The target is a bacterial methyltransferase family protein: MPAPHWFFRFMYDRESAAWERRRDESEQRELVGRTVDELANVVAPPGPVADLGCGPGAHALALALRGYDVVGVDGSPRMVEVARTRAARDEIAVRFDVHDVGAPLRFGDASLGGVLAVLVLQHLAHPAAFIAEIRRCLRPGGHLLITAPARSSTPVTSPNLYWRLRATCYHLVPGVIHFYDTYSLPRLIEGQGLTVVACKGEPGRVSVLARA

The starting nanobody, numbered sequentially along its chain, is: QVQLQESGGGLVQAGGSLRLSCTTSGFSFRAYTMSWFRQAPGEEREFVGEINQRGNYPRYADSVKGRFTISRDNAKNTFYLQMNSLKTEDTAVYYCARRRPFDYGDDPDDRYDPWGQGTQVTVSS

This is the structural model for those sequences.
Amino acid sequence: MPAPHWFFRFMYDRESAAWERRRDESEQRELVGRTVDELANVVAPPGPVADLGCGPGAHALALALRGYDVVGVDGSPRMVEVARTRAARDEIAVRFDVHDVGAPLRFGDASLGGVLAVLVLQHLAHPAAFIAEIRRCLRPGGHLLITAPARSSTPVTSPNLYWRLRATCYHLVPGVIHFYDTYSLPRLIEGQGLTVVACKGEPGRVSVLARA
Amino acid sequence: QVQLQESGGGLVQAGGSLRLSCTTSGFSFRAYTMSWFRQAPGEEREFVGEINQRGNYPRYADSVKGRFTISRDNAKNTFYLQMNSLKTEDTAVYYCARRRPFDYGDDPDDRYDPWGQGTQVTVSS
Repeated sequence: MPAPHWFFRFMYDRESAAWERRRDESEQRELVGRTVDELANVVAPPGPVADLGCGPGAHALALALRGYDVVGVDGSPRMVEVARTRAARDEIAVRFDVHDVGAPLRFGDASLGGVLAVLVLQHLAHPAAFIAEIRRCLRPGGHLLITAPARSSTPVTSPNLYWRLRATCYHLVPGVIHFYDTYSLPRLIEGQGLTVVACKGEPGRVSVLARA
Repeated sequence: QVQLQESGGGLVQAGGSLRLSCTTSGFSFRAYTMSWFRQAPGEEREFVGEINQRGNYPRYADSVKGRFTISRDNAKNTFYLQMNSLKTEDTAVYYCARRRPFDYGDDPDDRYDPWGQGTQVTVSS
């Protein structure tokens, strides 16, 4: 009998936080910076830009500091509280909203210059509908930068046995996380009427830049 | 009470320089992007430029790029517009404004609140 959905969400939430904490803080800042710069290269400030699945707000805050009008959206009230606390502490005025990004988005038609969605697509029951909602929200010529997990050939290398076992669980239990690749992610996105501009595969993740 | 107040306006000859200040109170100044606009008689309000919270990502309208510089002093809750190589077409009332955090359904033209009262800049030939 497969473990219930709430169990894998609970495990994933804990591991996501632990993974972020294990990385060198300067490495995390650089990765966030590179990601937001990819969107910033094609979206003129101030946007506006939505960070869908913003988690603790790192990308949203990095975009705000680059002069963008940003709203961060996440389905977790806990994550949004973390993001708001961080924004207040760092003195960056950014709106964060608690909303299930798998549900219809609260943005009006053609209201956004850009959308960022980092490692959120894999949890959605209806990924095509999510992309269709993003398409609706984007202005003509607006951009989506989206990243999703890809299967990695590199073994998980954590000194903590608990995290090694948890990462192994993700690989052994089919259907917990939907994985994408440099073929399937662009195909999903083009299927919803966006034009894929670039696609990049990296160990464990795939990224697509698309235009509405 | 949230307040923005411009100062430093006046009469200057073409080719000259002028520095405007916008002093703020009643809000966490360092948390916000701050912007300058101008309005000549009979014209619509025109974006001049803006500066992010940290002061390291200024942005300018094409008409003033290379001649105007925006800076901010977060310790003094004040930001500035240094205007060099002034032209007669720079004659306008200059306004400072705070850029609001983005909200659902915002009109692109209604992204600023509050506005200052304005200061007159007149560039004589």

Every structure and outcome here comes from computation rather than from measurement.

## Round 1: D103N/Y104P

The predicted interface for D103N/Y104P is better than that of the starting design, so this variant becomes the reference. In the binder's CDR3, Asn103 still lies against target Arg95 but lacks the salt bridge Asp103 made. Tyr104 hydrogen-bonded to target Asp97 and touched target Arg106 and Phe107, whereas Pro104 rests on target Val71 and Phe107. Proline may suit that nonpolar patch and stiffen the loop, but this round alone cannot credit either edit.

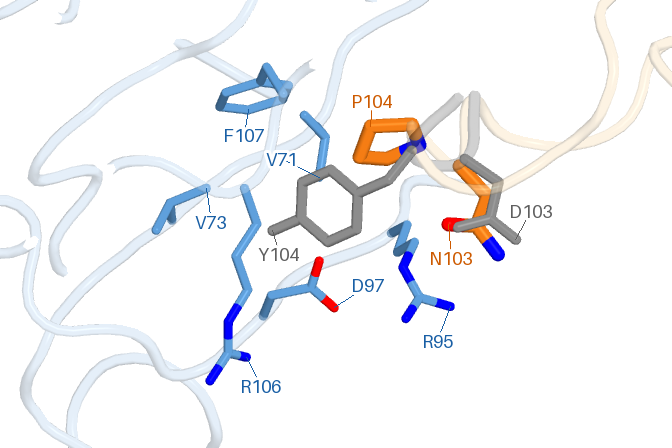
D103N/Y104P, with old side chains in gray, new ones in orange, and target Val71, Val73, Arg95, Asp97, Arg106 and Phe107 in blue. Only one of the repeated predictions is pictured each time, with dashes for its possible hydrogen bonds; the description keeps to bonds found in a majority of the models.

## Round 2: R100Y

The model gives R100Y greatly impaired binding, and the edit is dropped. Both arginine and tyrosine at this CDR3 position only graze target Asp69, while binder Phe102 trades target Val70 for Phe107. These small changes don't explain so large a loss.

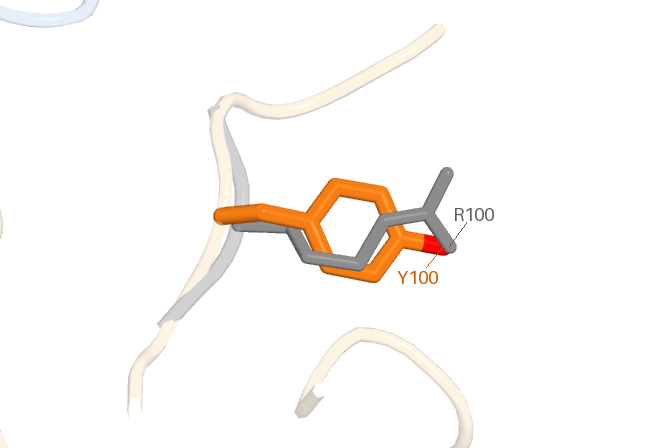
R100Y, with no target residue close enough to draw.

## Round 3: N103D

The N103D variant is predicted to bind about as well as the reference, so Asn103 stays. Aspartate restores the salt bridge to target Arg95 without apparent benefit. Since this variant differs from the start only by Y104P, the proline probably accounts for the gain in round 1.

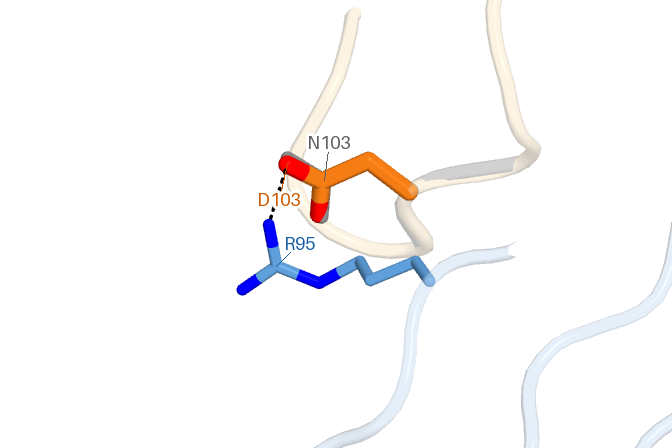
N103D beside target Arg95.

## Round 4: N56S

With N56S, the modelled interface is worse than the reference's, and Asn56 is retained. In CDR2, asparagine brushes target Leu65, while serine makes no lasting contact. Binder Ala31 also loses its packing against target Ile92, as does binder Arg99 against target Asp69, which suggests an indirect effect on how the loops sit.

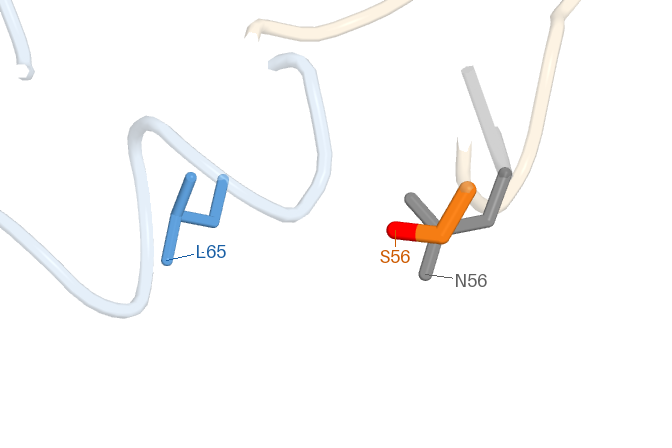
N56S near target Leu65.

## Round 5: Q53Y

Computed binding is impaired by Q53Y, so Gln53 stays in CDR2. Tyrosine presses against target Ala64, Leu65 and Ile92, which glutamine only skimmed, and binder Asn52 and Arg54 gain hydrogen bonds to the target backbone. However, binder Ala31 loses target Ile92 and binder Pro101 loses target Val94. The ring may win its contacts at the expense of the other loops.

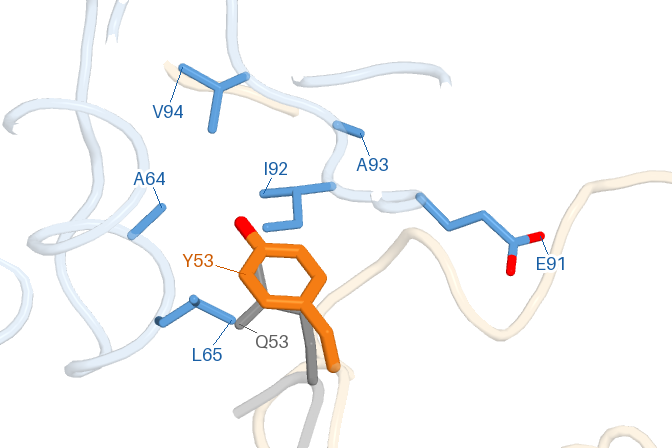
Q53Y among target Ala64, Leu65 and Glu91 through Val94.

## Round 6: N103Y

The N103Y variant is expected to be a weaker binder than the reference and is set aside. Tyrosine keeps the contact with target Arg95, reaches target Val71 and hydrogen-bonds to target Asp97. The added contacts don't explain the decline, but they show that touching more of the target need not help.

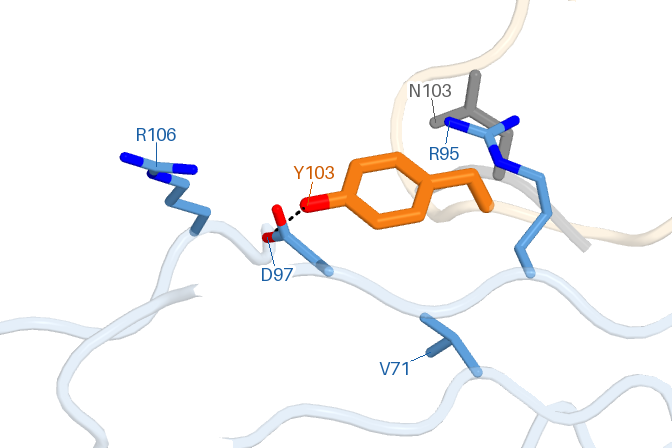
N103Y with target Val71, Arg95, Asp97 and Arg106.

## Round 7: A31V

The predicted interface for A31V is far worse than the reference's, so Ala31 remains. This CDR1 alanine sits against target Glu91 and Ile92 and makes a backbone-to-backbone hydrogen bond with target Ala93. Valine keeps that bond but loses target Ile92. With the two backbones so close, there is probably little room for a branched side chain.

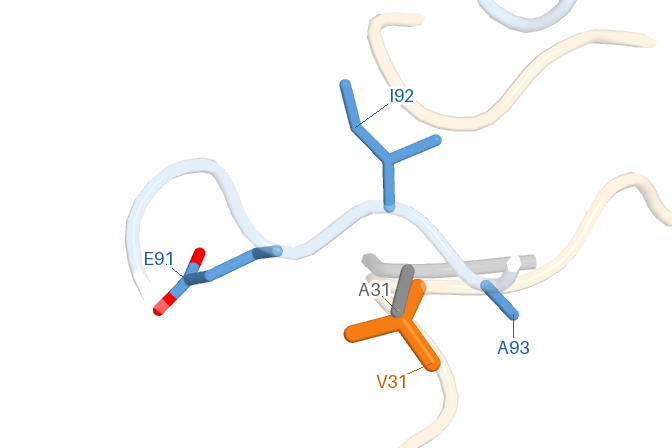
A31V against target Glu91, Ile92 and Ala93.

## Round 8: Y57I

The model gives Y57I improved binding, and the edit joins the reference. In CDR2, Tyr57 leaned on target Arg66, whereas isoleucine makes only glancing contact with target Leu65 and Arg66. Binder Arg54 gains a hydrogen bond to the backbone of target Glu91, while binder Arg99 loses its packing against target Asp69. Removing the ring may let CDR2 settle more favorably.

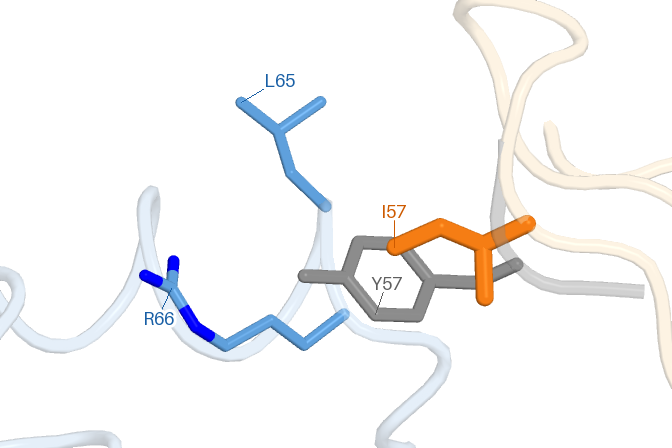
Y57I next to target Leu65 and Arg66.

## Round 9: P104E

The P104E variant is predicted to bind much more weakly than the reference and is discarded. Glutamate touches target Val73, Asp97, His99, Arg106 and Phe107, and hydrogen-bonds to the backbone of that arginine. But it gives up target Val71 and brings a negative charge close to target Asp97, and binder Arg99 loses its salt bridge to target Asp69. Repulsion and the loss of proline's rigidity could both contribute.

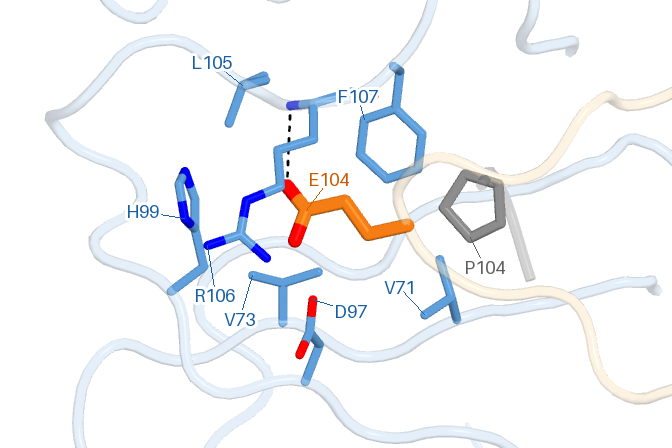
P104E with target residues including Val71, Asp97, His99, Arg106 and Phe107.

## Round 10: R99N

For R99N, the computed interface is far worse than the reference's, so Arg99 is kept. This CDR3 arginine hydrogen-bonds to the backbone of target Gly67 and pairs with target Asp69. Asparagine is shorter and neutral, and probably cannot do both jobs. The variant has no reliable placement on the target, so its contacts are unknown.

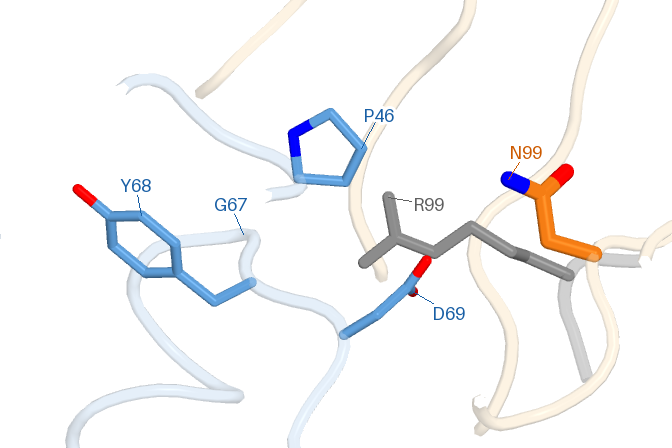
R99N with target Pro46, Gly67, Tyr68 and Asp69.

## Round 11: D109E/D110E

Modelled binding is essentially unaltered by D109E/D110E, and the reference stands. Neither CDR3 position holds a steady contact with the target before or after. Both edits also preserve charge, which fits the lack of change.

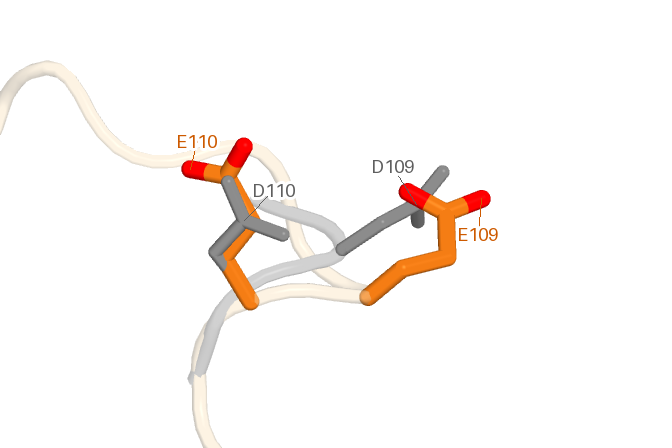
D109E/D110E, with no target residue near enough to show.

## Round 12: R54E

The R54E variant is expected to be a much weaker binder, so Arg54 stays in CDR2. Glutamate still touches target Leu65 but loses the hydrogen bonds to the backbone of target Asp90 and Glu91. Arginine can donate to backbone carbonyls, whereas a carboxylate cannot and may also be repelled by these acidic residues.

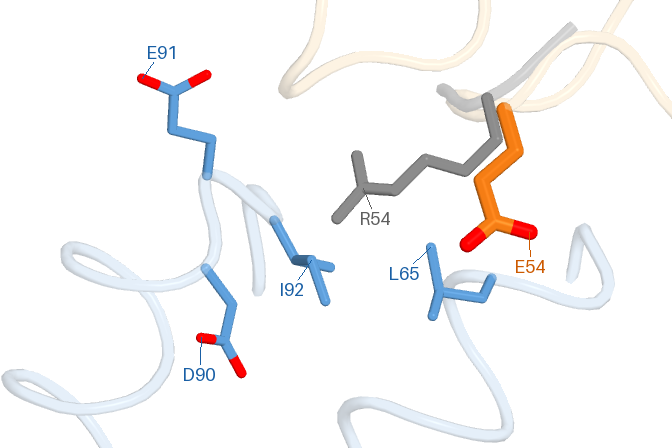
R54E facing target Leu65, Asp90, Glu91 and Ile92.

## Round 13: P101V

The predicted interface for P101V is better than the reference's, and the edit is carried forward. In CDR3, valine keeps proline's contacts with target Ala93 and Val94 and adds target Arg95. Binder Pro104 now meets that arginine too, although binder Phe102 loses target Leu112. Valine favors an extended backbone, which may help it lie along this stretch of the target.

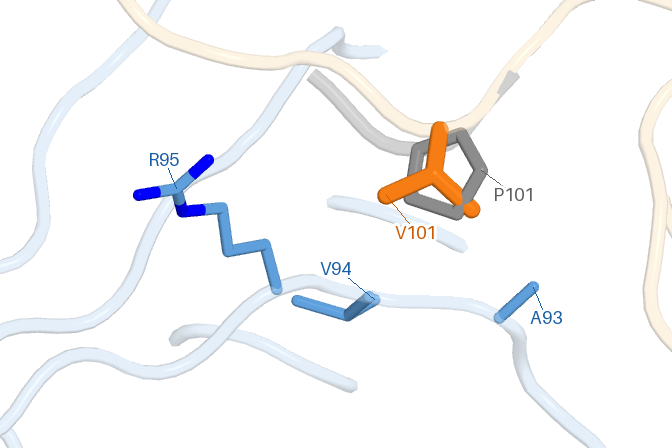
P101V along target Ala93, Val94 and Arg95.

## Round 14: P104Y

The model gives P104Y severely impaired binding, so Pro104 is retained. Proline rests on target Arg95 and Phe107, while the tyrosine variant cannot be placed with confidence. The starting design did accommodate tyrosine here, so simple lack of room is an incomplete explanation. More plausibly, the edited loop relies on proline for its shape.

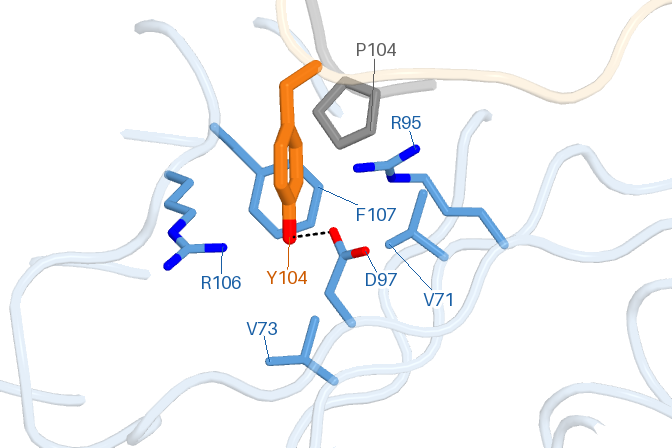
P104Y with target Val71, Val73, Arg95, Asp97, Arg106 and Phe107.

## Round 15: A31I/N103W

The A31I/N103W variant is predicted to bind far more weakly than the reference and is dropped. The edits enlarge binder Ala31, at the backbone pairing with target Ala93, and binder Asn103, which now hydrogen-bonds to target Arg95. No dependable complex emerges. Larger residues have already fared poorly at each position, so either edit or both could be responsible.

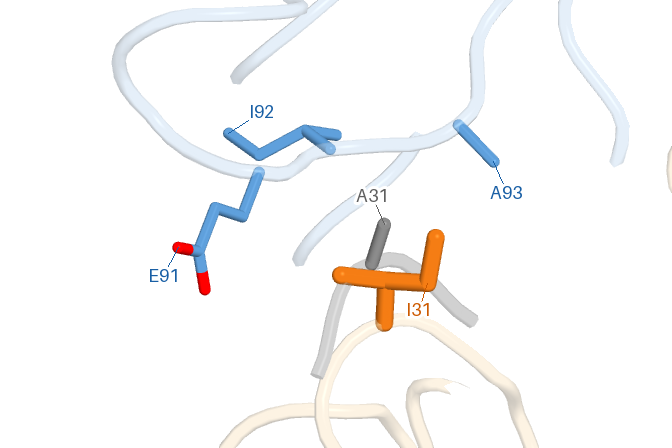
The A31I edit beside target Glu91, Ile92 and Ala93.

## Round 16: F102Q/R111M

With F102Q/R111M, the computed interface is far worse, and neither CDR3 edit is kept. Binder Phe102 covers target Pro48, Asp69, Val70 and Val71, and binder Arg111 forms a salt bridge with target Asp69. The variant's binding mode is uncertain. Losing the aromatic ring and losing the charge are both plausible causes, and this round cannot separate them.

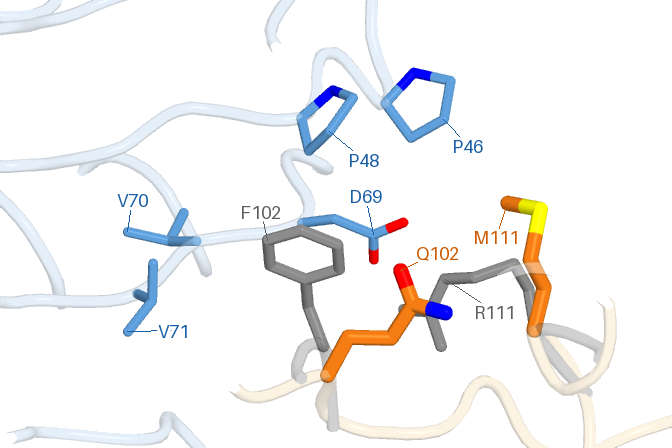
F102Q/R111M laid onto the earlier design's pose, with target Pro46, Pro48, Asp69, Val70 and Val71.

## Round 17: Q53F/N103Y

Modelled binding is sharply impaired by Q53F/N103Y, leaving the reference unchanged. Binder Gln53 touches target Leu65 and binder Asn103 hydrogen-bonds to target Arg95, but the variant yields no trustworthy arrangement to compare. Tyrosine alone was unfavorable at each site, so both rings may contribute, although Q53F is never tested by itself.

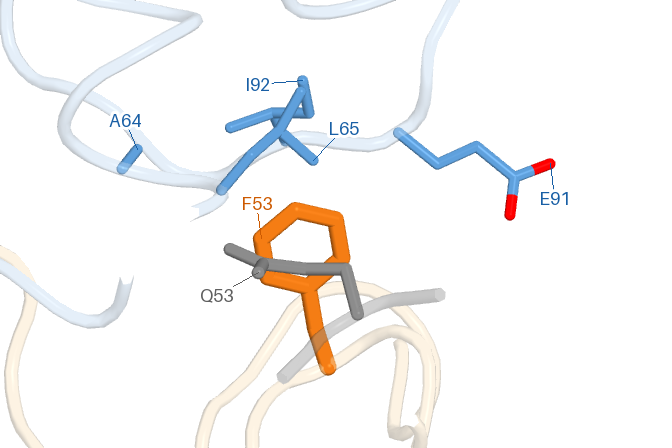
The Q53F edit near target Ala64, Leu65, Glu91 and Ile92.

## What this target wants

The best design carries Y57I/P101V/D103N/Y104P, and its confidently predicted interface is far better than the starting one: QVQLQESGGGLVQAGGSLRLSCTTSGFSFRAYTMSWFRQAPGEEREFVGEINQRGNIPRYADSVKGRFTISRDNAKNTFYLQMNSLKTEDTAVYYCARRRVFNPGDDPDDRYDPWGQGTQVTVSS

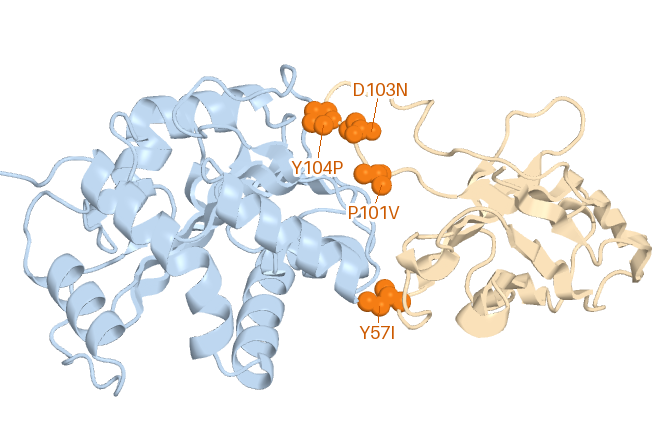
The final complex, with the target in pale blue, the binder in pale orange and side chains that differ from the start as orange spheres.

The predictions favor arginines facing the target's acidic spots. Binder Arg99 and Arg111 pair with target Asp69, binder Arg30 pairs with target Glu91, and binder Arg54 bonds to the backbone of target Asp90 and Glu91. Single edits support this only at binder positions 54 and 99.

In CDR3 they favor nonpolar packing, with binder Val101 along target Ala93 through Arg95, binder Phe102 over target Pro48 and Val71, and a rigid binder Pro104 against target Phe107. Elsewhere on the binder, modest size does best: alanine at 31, glutamine at 53, asparagine or aspartate at 103, and isoleucine at 57, which rests on target Arg66 in the final model.

They argue against branching at binder position 31, aromatic rings at 53, 103 or 104, and negative charge at 54 or 104. They also favor keeping binder Asn56 and Arg100, even though both hardly reach the target.